# Minibinder contacts with a halobacterial HAD family hydrolase

An aspartate with a second aspartate two positions along is the most distinctive residue of this site. The target is a HAD family hydrolase from Halobacteria, and this pairing is the family's catalytic signature. The binder is a 63-residue minibinder with three helices. All structures and binding effects here are computed, and only experiments could confirm them.

Target sequence: MDSRPSTILFDLDGTLCTYDRPGSAVLSAAFDRLGIDPCFSMHQFHDRYVELLPDCADGFELYERTFAALLEDHGGDPDLAADLTRAFYDERDPGDLEAIEGAESVLPSLATEYRLGLVTNGHPELQRRKLRAIGLSDAFETVVFAGYETAPKPDPEPFDRALSAIDATPDEAVYVGNRPAIDVAGARAAGVRAAWLATGDRRPEPRPDYVLESIRDLERPPW

Starting binder: MTDKQLEKSVGIVYKKFKGTGASYDQIERYIRKLFIPEDADLVYEVIKPVMYREEKKRKRRRR

A model of the two together, with the target as the first chain:
Amino acid sequence: MDSRPSTILFDLDGTLCTYDRPGSAVLSAAFDRLGIDPCFSMHQFHDRYVELLPDCADGFELYERTFAALLEDHGGDPDLAADLTRAFYDERDPGDLEAIEGAESVLPSLATEYRLGLVTNGHPELQRRKLRAIGLSDAFETVVFAGYETAPKPDPEPFDRALSAIDATPDEAVYVGNRPAIDVAGARAAGVRAAWLATGDRRPEPRPDYVLESIRDLERPPW
Amino acid sequence: MTDKQLEKSVGIVYKKFKGTGASYDQIERYIRKLFIPEDADLVYEVIKPVMYREEKKRKRRRR
Repeated sequence: MDSRPSTILFDLDGTLCTYDRPGSAVLSAAFDRLGIDPCFSMHQFHDRYVELLPDCADGFELYERTFAALLEDHGGDPDLAADLTRAFYDERDPGDLEAIEGAESVLPSLATEYRLGLVTNGHPELQRRKLRAIGLSDAFETVVFAGYETAPKPDPEPFDRALSAIDATPDEAVYVGNRPAIDVAGARAAGVRAAWLATGDRRPEPRPDYVLESIRDLERPPW
Repeated sequence: MTDKQLEKSVGIVYKKFKGTGASYDQIERYIRKLFIPEDADLVYEVIKPVMYREEKKRKRRRR
């Protein structure tokens, strides 16, 4: 029998914010800009990109070499790699960060019934900029930048820090995150129930206490 | 990026920085120079605990 928690702790990246144009859409747009029929996917890009990563000094070189190899492998013109790289960069807007669908409406509602905190492995300055960008700068009673103030997730320390700041015990809290090996593992190591925001993983390891298909599921929490 | 691609990316970054004494800031700058923002966020999130465990292992050996 699960007692109703008083506190909800959240991850940020992939849980409350995301980028509005996935890499596949950016790649498709880059092909369109050059008038080239798409001949490889973002998945194939990532596979090849990782192989070339150790050999490259900067992102433009890495992208260009990856595109050249993929164009050659898939019947395209590798001489277009530089143009494709520039088109890809031009299609990627640095300000594309947005709130995950539902986050901006659900969090204020939850704040009327729960104490809210944030635990993130991200850099303090960057994460604060992200929170400002999605309108959630003031949504949390505590924000823990794990790896800077504490050990990083999945160590239990950042969860313990957040709980102490809110004056809650682990069994009074639930952590909402999207990466099983970091978020679910960390919460469970701290004795905090884990709610996993499903991201296409078929069998999350370790297993969460709850599975969310959307942040909107928190309009009627499973606990 | 799939979990397998992410794991491989993290491994490459780990190999580059293990034993160098690099700070999280140095590692993050390297990652952000090479990866698009969404991929950089993922790689950085995962590399931190990997580098933390390496630092703890090094401290144990120096005892």

Each design adds a mutation to the incumbent, the best binder so far, and is compared with it.

## Helix 1 and the Y148 patch

The first design changes D to S at position 3, in binder helix 1, where the aspartate sits near the like-charged target D201. If the predicted effect needs a single word, it is neutral, and the starting binder remains the incumbent. Serine only grazes D201, and binder D39 gains a hydrogen bond to target Y49. The repulsion it removes probably costs little to begin with.

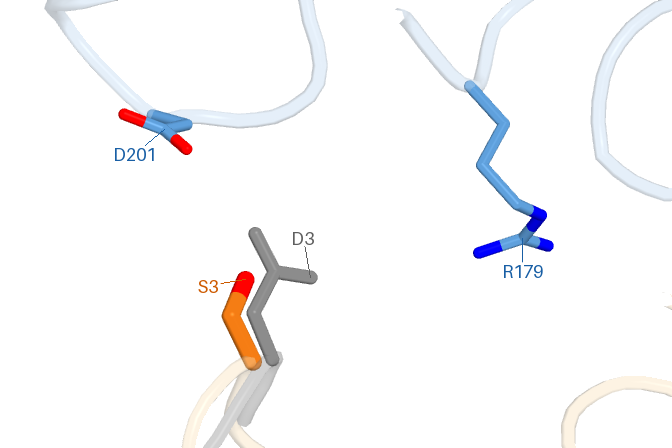
D to S at position 3 near target R179 and D201, with the old side chain gray, the new one orange and target residues blue. The close-ups each come from a single predicted structure, whose polar contacts are dashed; some don't hold up in repeat predictions, and the text doesn't count them.

In helix 3, binder K48 hydrogen-bonds to the backbone of target N121 and A146 and rests against N121, G147, Y148 and P152. Given K to M at position 48, the model expects improved binding, and this design becomes the incumbent. Methionine gives up the hydrogen bonds and lies against N121, G122, Y148 and P152. A patch lined with tyrosine and proline rings plausibly favors a nonpolar chain over a charge that must shed water to enter.

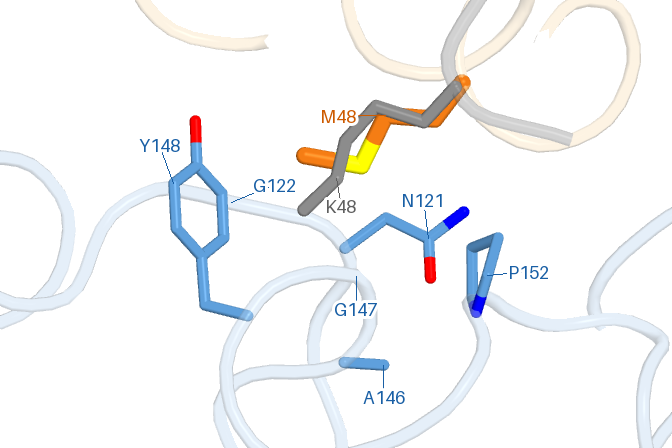
K to M at position 48, with target N121, G122, A146, G147, Y148 and P152.

## The L53 face and the start of helix 3

Next comes F to M at position 35, in the loop after helix 2, where the phenylalanine touches target Y49 and L53. Predicted affinity improves, so the mutation is carried forward. Methionine keeps only the L53 contact, while binder L34 gains target C56 and binder D39 settles against target H46. A flexible side chain may let its neighbors seat better than a rigid ring does.

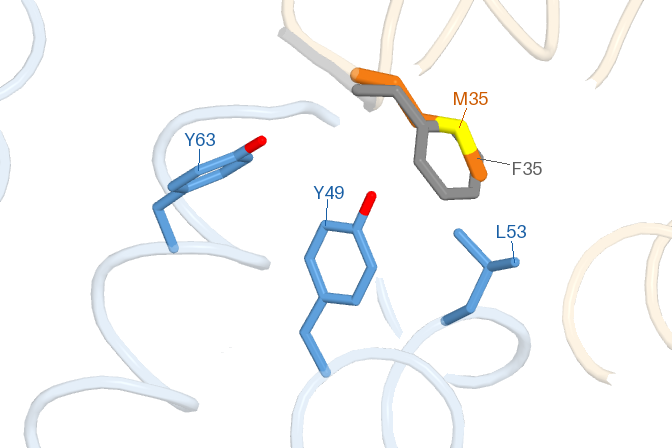
F to M at position 35, with target Y49, L53 and Y63.

Binder L34 ends helix 2 and nestles among target L53, C56, D58 and L62. Following L to R at position 34, computed affinity turns out essentially unchanged, and leucine stays. Arginine touches L53, A57 and D58 and hydrogen-bonds to the backbone of C56 and A57. These polar bonds may offset the loss of L62.

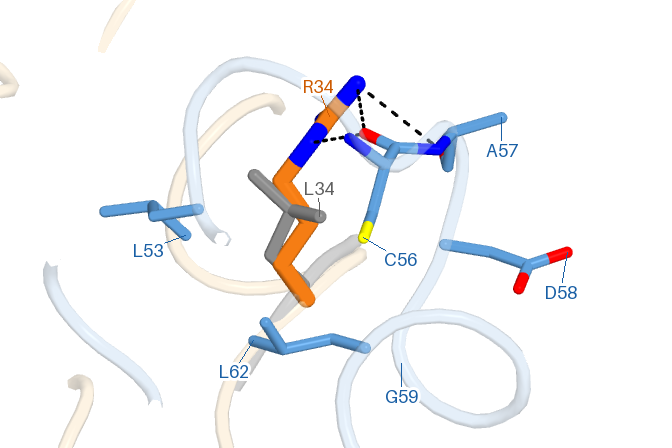
L to R at position 34, with target L53, C56, A57, D58 and L62.

Early in helix 3, binder D39 lies against target H46 and hydrogen-bonds to both H46 and Y49. The binder with D to Q at position 39 is a weaker predicted hit than the incumbent and is set aside. Glutamine keeps those contacts and adds a hydrogen bond to target Y63, so the contacts do not explain the drop. The short, charged carboxylate may simply be the better acceptor here.

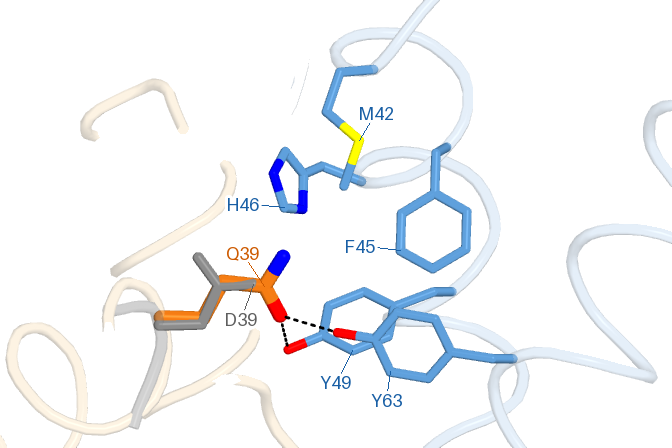
D to Q at position 39, with target H46, Y49 and Y63.

Binder D41 forms a salt bridge with target K130 and leans on and hydrogen-bonds to target Y19, close to the like-charged target D13. With D to E at position 41 in place, the target is predicted to be engaged less well, so aspartate stays. Glutamate has the same partners, but binder E45 loses its backbone hydrogen bond to target N121. The extra methylene may nudge helix 3 out of place.

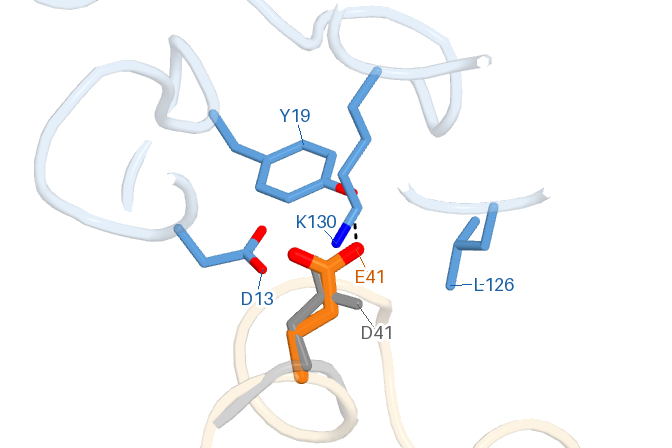
D to E at position 41, with target D13, Y19 and K130.

## Around R179 and L53

Binder L6, in helix 1, only brushes target R179. The predicted verdict on L to F at position 6 is much worse, and the incumbent stands. Phenylalanine makes equally little contact, and binder D39 loses its hydrogen bond to target Y49. That hardly accounts for so large a drop; the ring might disturb the packing of the binder's own helices.

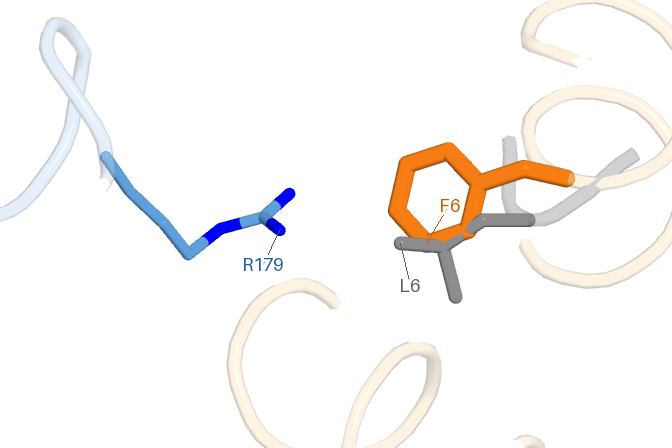
L to F at position 6, with target R179.

Another design changes L to M at position 34, replacing the leucine that touches target L53, C56, D58 and L62. The model expects binding to be about the same, and leucine is retained. Methionine keeps these partners and adds A57, whose backbone also gains a hydrogen bond from binder K33. With leucine, arginine and methionine all comparable, this spot seems to accept varied side chains that reach L53 and D58.

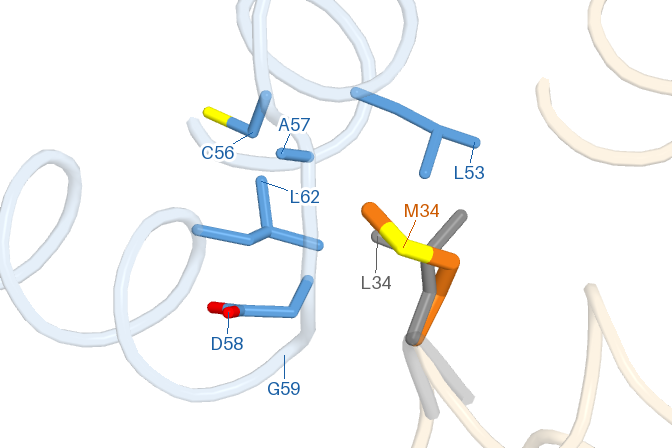
L to M at position 34, with target L53, C56, A57, D58 and L62.

On helix 3, binder V46 makes a hydrophobic contact with target I182. For V to K at position 46, predicted affinity is compromised, and the mutation is dropped. Lysine scarcely reaches I182, and the backbone hydrogen bond from binder E45 to target N121 disappears. The likely cost is a lost nonpolar contact with nothing to replace it.

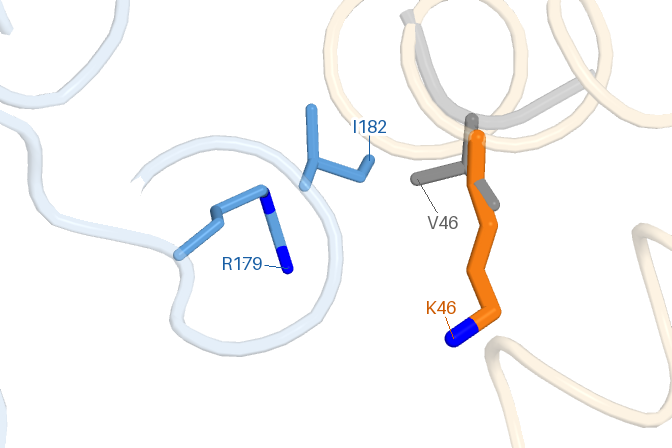
V to K at position 46, with target R179 and I182.

## Helix 3 from Y19 to the aspartates

Binder P37 begins helix 3 and rests on target Y19. After P to M at position 37, computed affinity turns out far lower, so proline stays. The model cannot place this variant reliably, which leaves its contacts unknown. Proline restricts the backbone and often suits the start of a helix, so it may set the turn that presents helix 3 to the target.

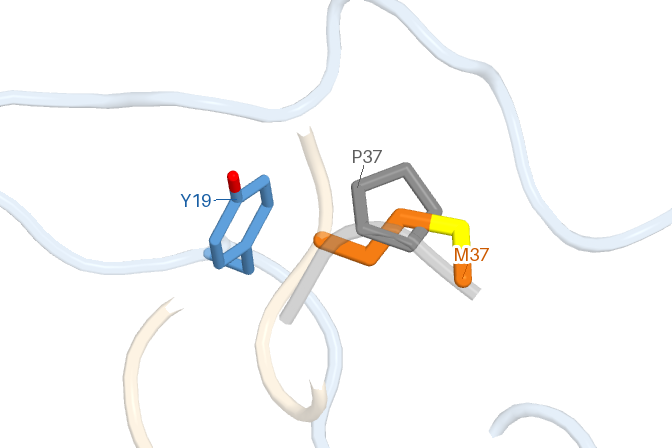
P to M at position 37 beside target Y19, with the variant laid onto the earlier design's pose.

Its neighbor, binder E38, also lies against target Y19. E to H at position 38 gives a far weaker predicted hit than the incumbent and is not kept. Histidine hydrogen-bonds to target H46 instead, and contacts change well beyond the mutation: binder I12 leaves target V50, binder Y24 leaves target G147, and binder K16 bonds to the backbone of target P54. The whole binder appears to shift, suggesting that glutamate helps hold its orientation.

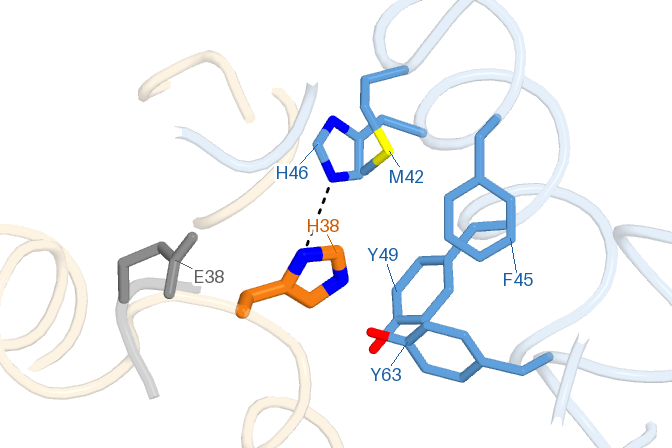
E to H at position 38 near target H46, Y49 and Y63, with the old binder laid onto the new pose.

Binder E45 forms a salt bridge with target K153 and a backbone hydrogen bond to target N121, near the acidic target residues D11 and D183. With E to D at position 45, the model engages the target less well, and glutamate remains. Aspartate pairs with R179 instead, hydrogen-bonds to N121 and touches I182. Despite some gains on helix 2, binder D41, V46 and P49 lose packing against target Y19, I182 and P152, respectively. The shorter acid may pull helix 3 into a poorer fit.

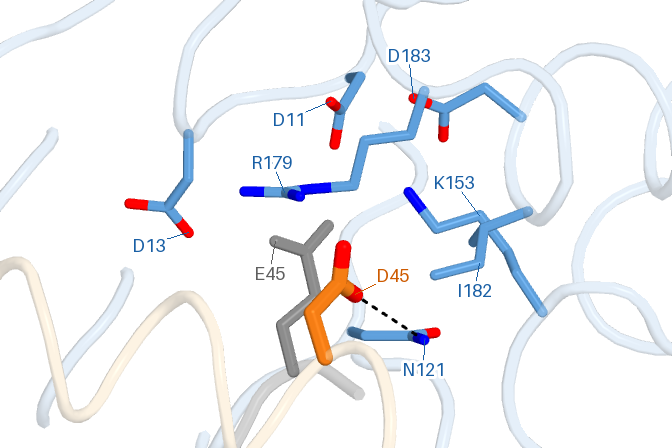
E to D at position 45, with target D11, N121, K153, R179, I182 and D183.

## Aromatic contacts and the amino terminus

In the loop before helix 3, binder I36 sits against target Y63 and F88. In a word, the prediction for I to Y at position 36 is neutral, so isoleucine stays. Tyrosine touches F88 and R92 and makes a backbone hydrogen bond to Y63. There seems to be room for a ring, with one set of contacts traded for a similar one.

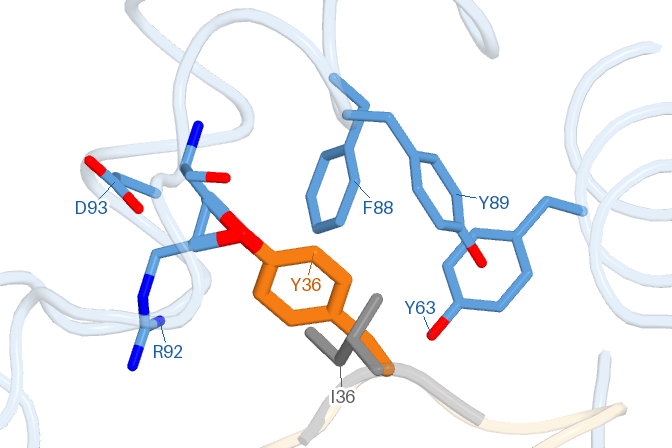
I to Y at position 36, with target Y63, F88 and R92.

Binder Y44, on helix 3, both touches and hydrogen-bonds to target Y148. Given Y to F at position 44, the model expects stronger binding, and this design takes over as the incumbent. Phenylalanine keeps the ring contact without the hydrogen bond. The hydroxyl may cost more to strip of water than its bond repays.

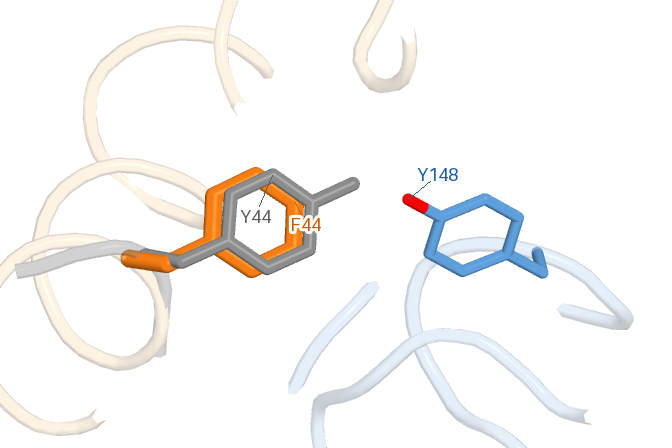
Y to F at position 44, with target Y148.

One turn along, binder M48 now lies against target N121, G147, Y148 and P152. M to Q at position 48 reduces predicted affinity, so methionine is kept. Glutamine hydrogen-bonds to the N121 backbone and touches N121 and P152, but loses G147 and Y148. Salt bridges gained from binder E45 to target K153 and R179 do not make up the difference. Both lysine and glutamine bond to the backbone here and both trail methionine, which points to a preference for nonpolar packing.

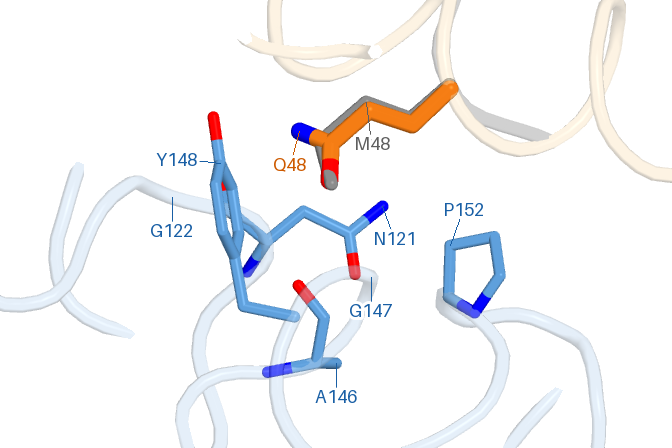
M to Q at position 48, with target N121, G147, Y148 and P152.

Binder T2, in the amino-terminal loop, makes only glancing contact with target H43. Following T to D at position 2, computed affinity is about unchanged, and threonine stays. Aspartate gains a hydrogen bond to H43, but at a chain end such a bond probably competes with water and adds little.

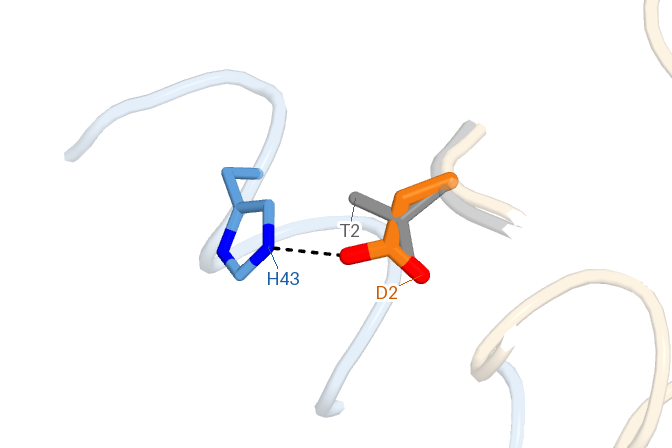
T to D at position 2, with target H43.

## The complete interface

The best design carries F to M at position 35, Y to F at position 44 and K to M at position 48. It is predicted to bind far better than the starting binder, with a confidently modelled interface.

Best binder: MTDKQLEKSVGIVYKKFKGTGASYDQIERYIRKLMIPEDADLVFEVIMPVMYREEKKRKRRRR

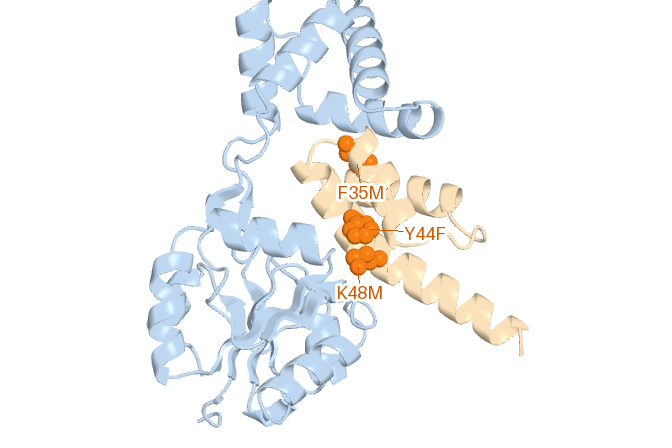
The whole final complex, with the target pale blue, the binder pale orange and the side chains that differ from the start as orange spheres.

## What this target wants

The predictions favor an interface carried by helix 3 and the loop before it. Nonpolar side chains suit the binder's hydrophobic contacts: F44 against target Y148, M48 against target Y148 and P152, V46 against target I182, and flexible M35 against target L53.

The first part of helix 3 is more exacting. The model prefers binder P37 and E38 at target Y19, D39 at target H46 and Y49, D41 at target K130, and E45 near target N121. Length matters as well as charge, since swapping aspartate and glutamate at binder position 41 or 45 lowers predicted affinity.

Binder positions 2, 3, 34 and 36 tolerate the mutations tried, without a predicted gain. The predictions argue against replacing P37 or E38, putting phenylalanine at binder position 6, or placing lysine at 46 or a polar side chain at 48. An extra hydrogen bond alone is a poor reason to expect tighter binding to this target.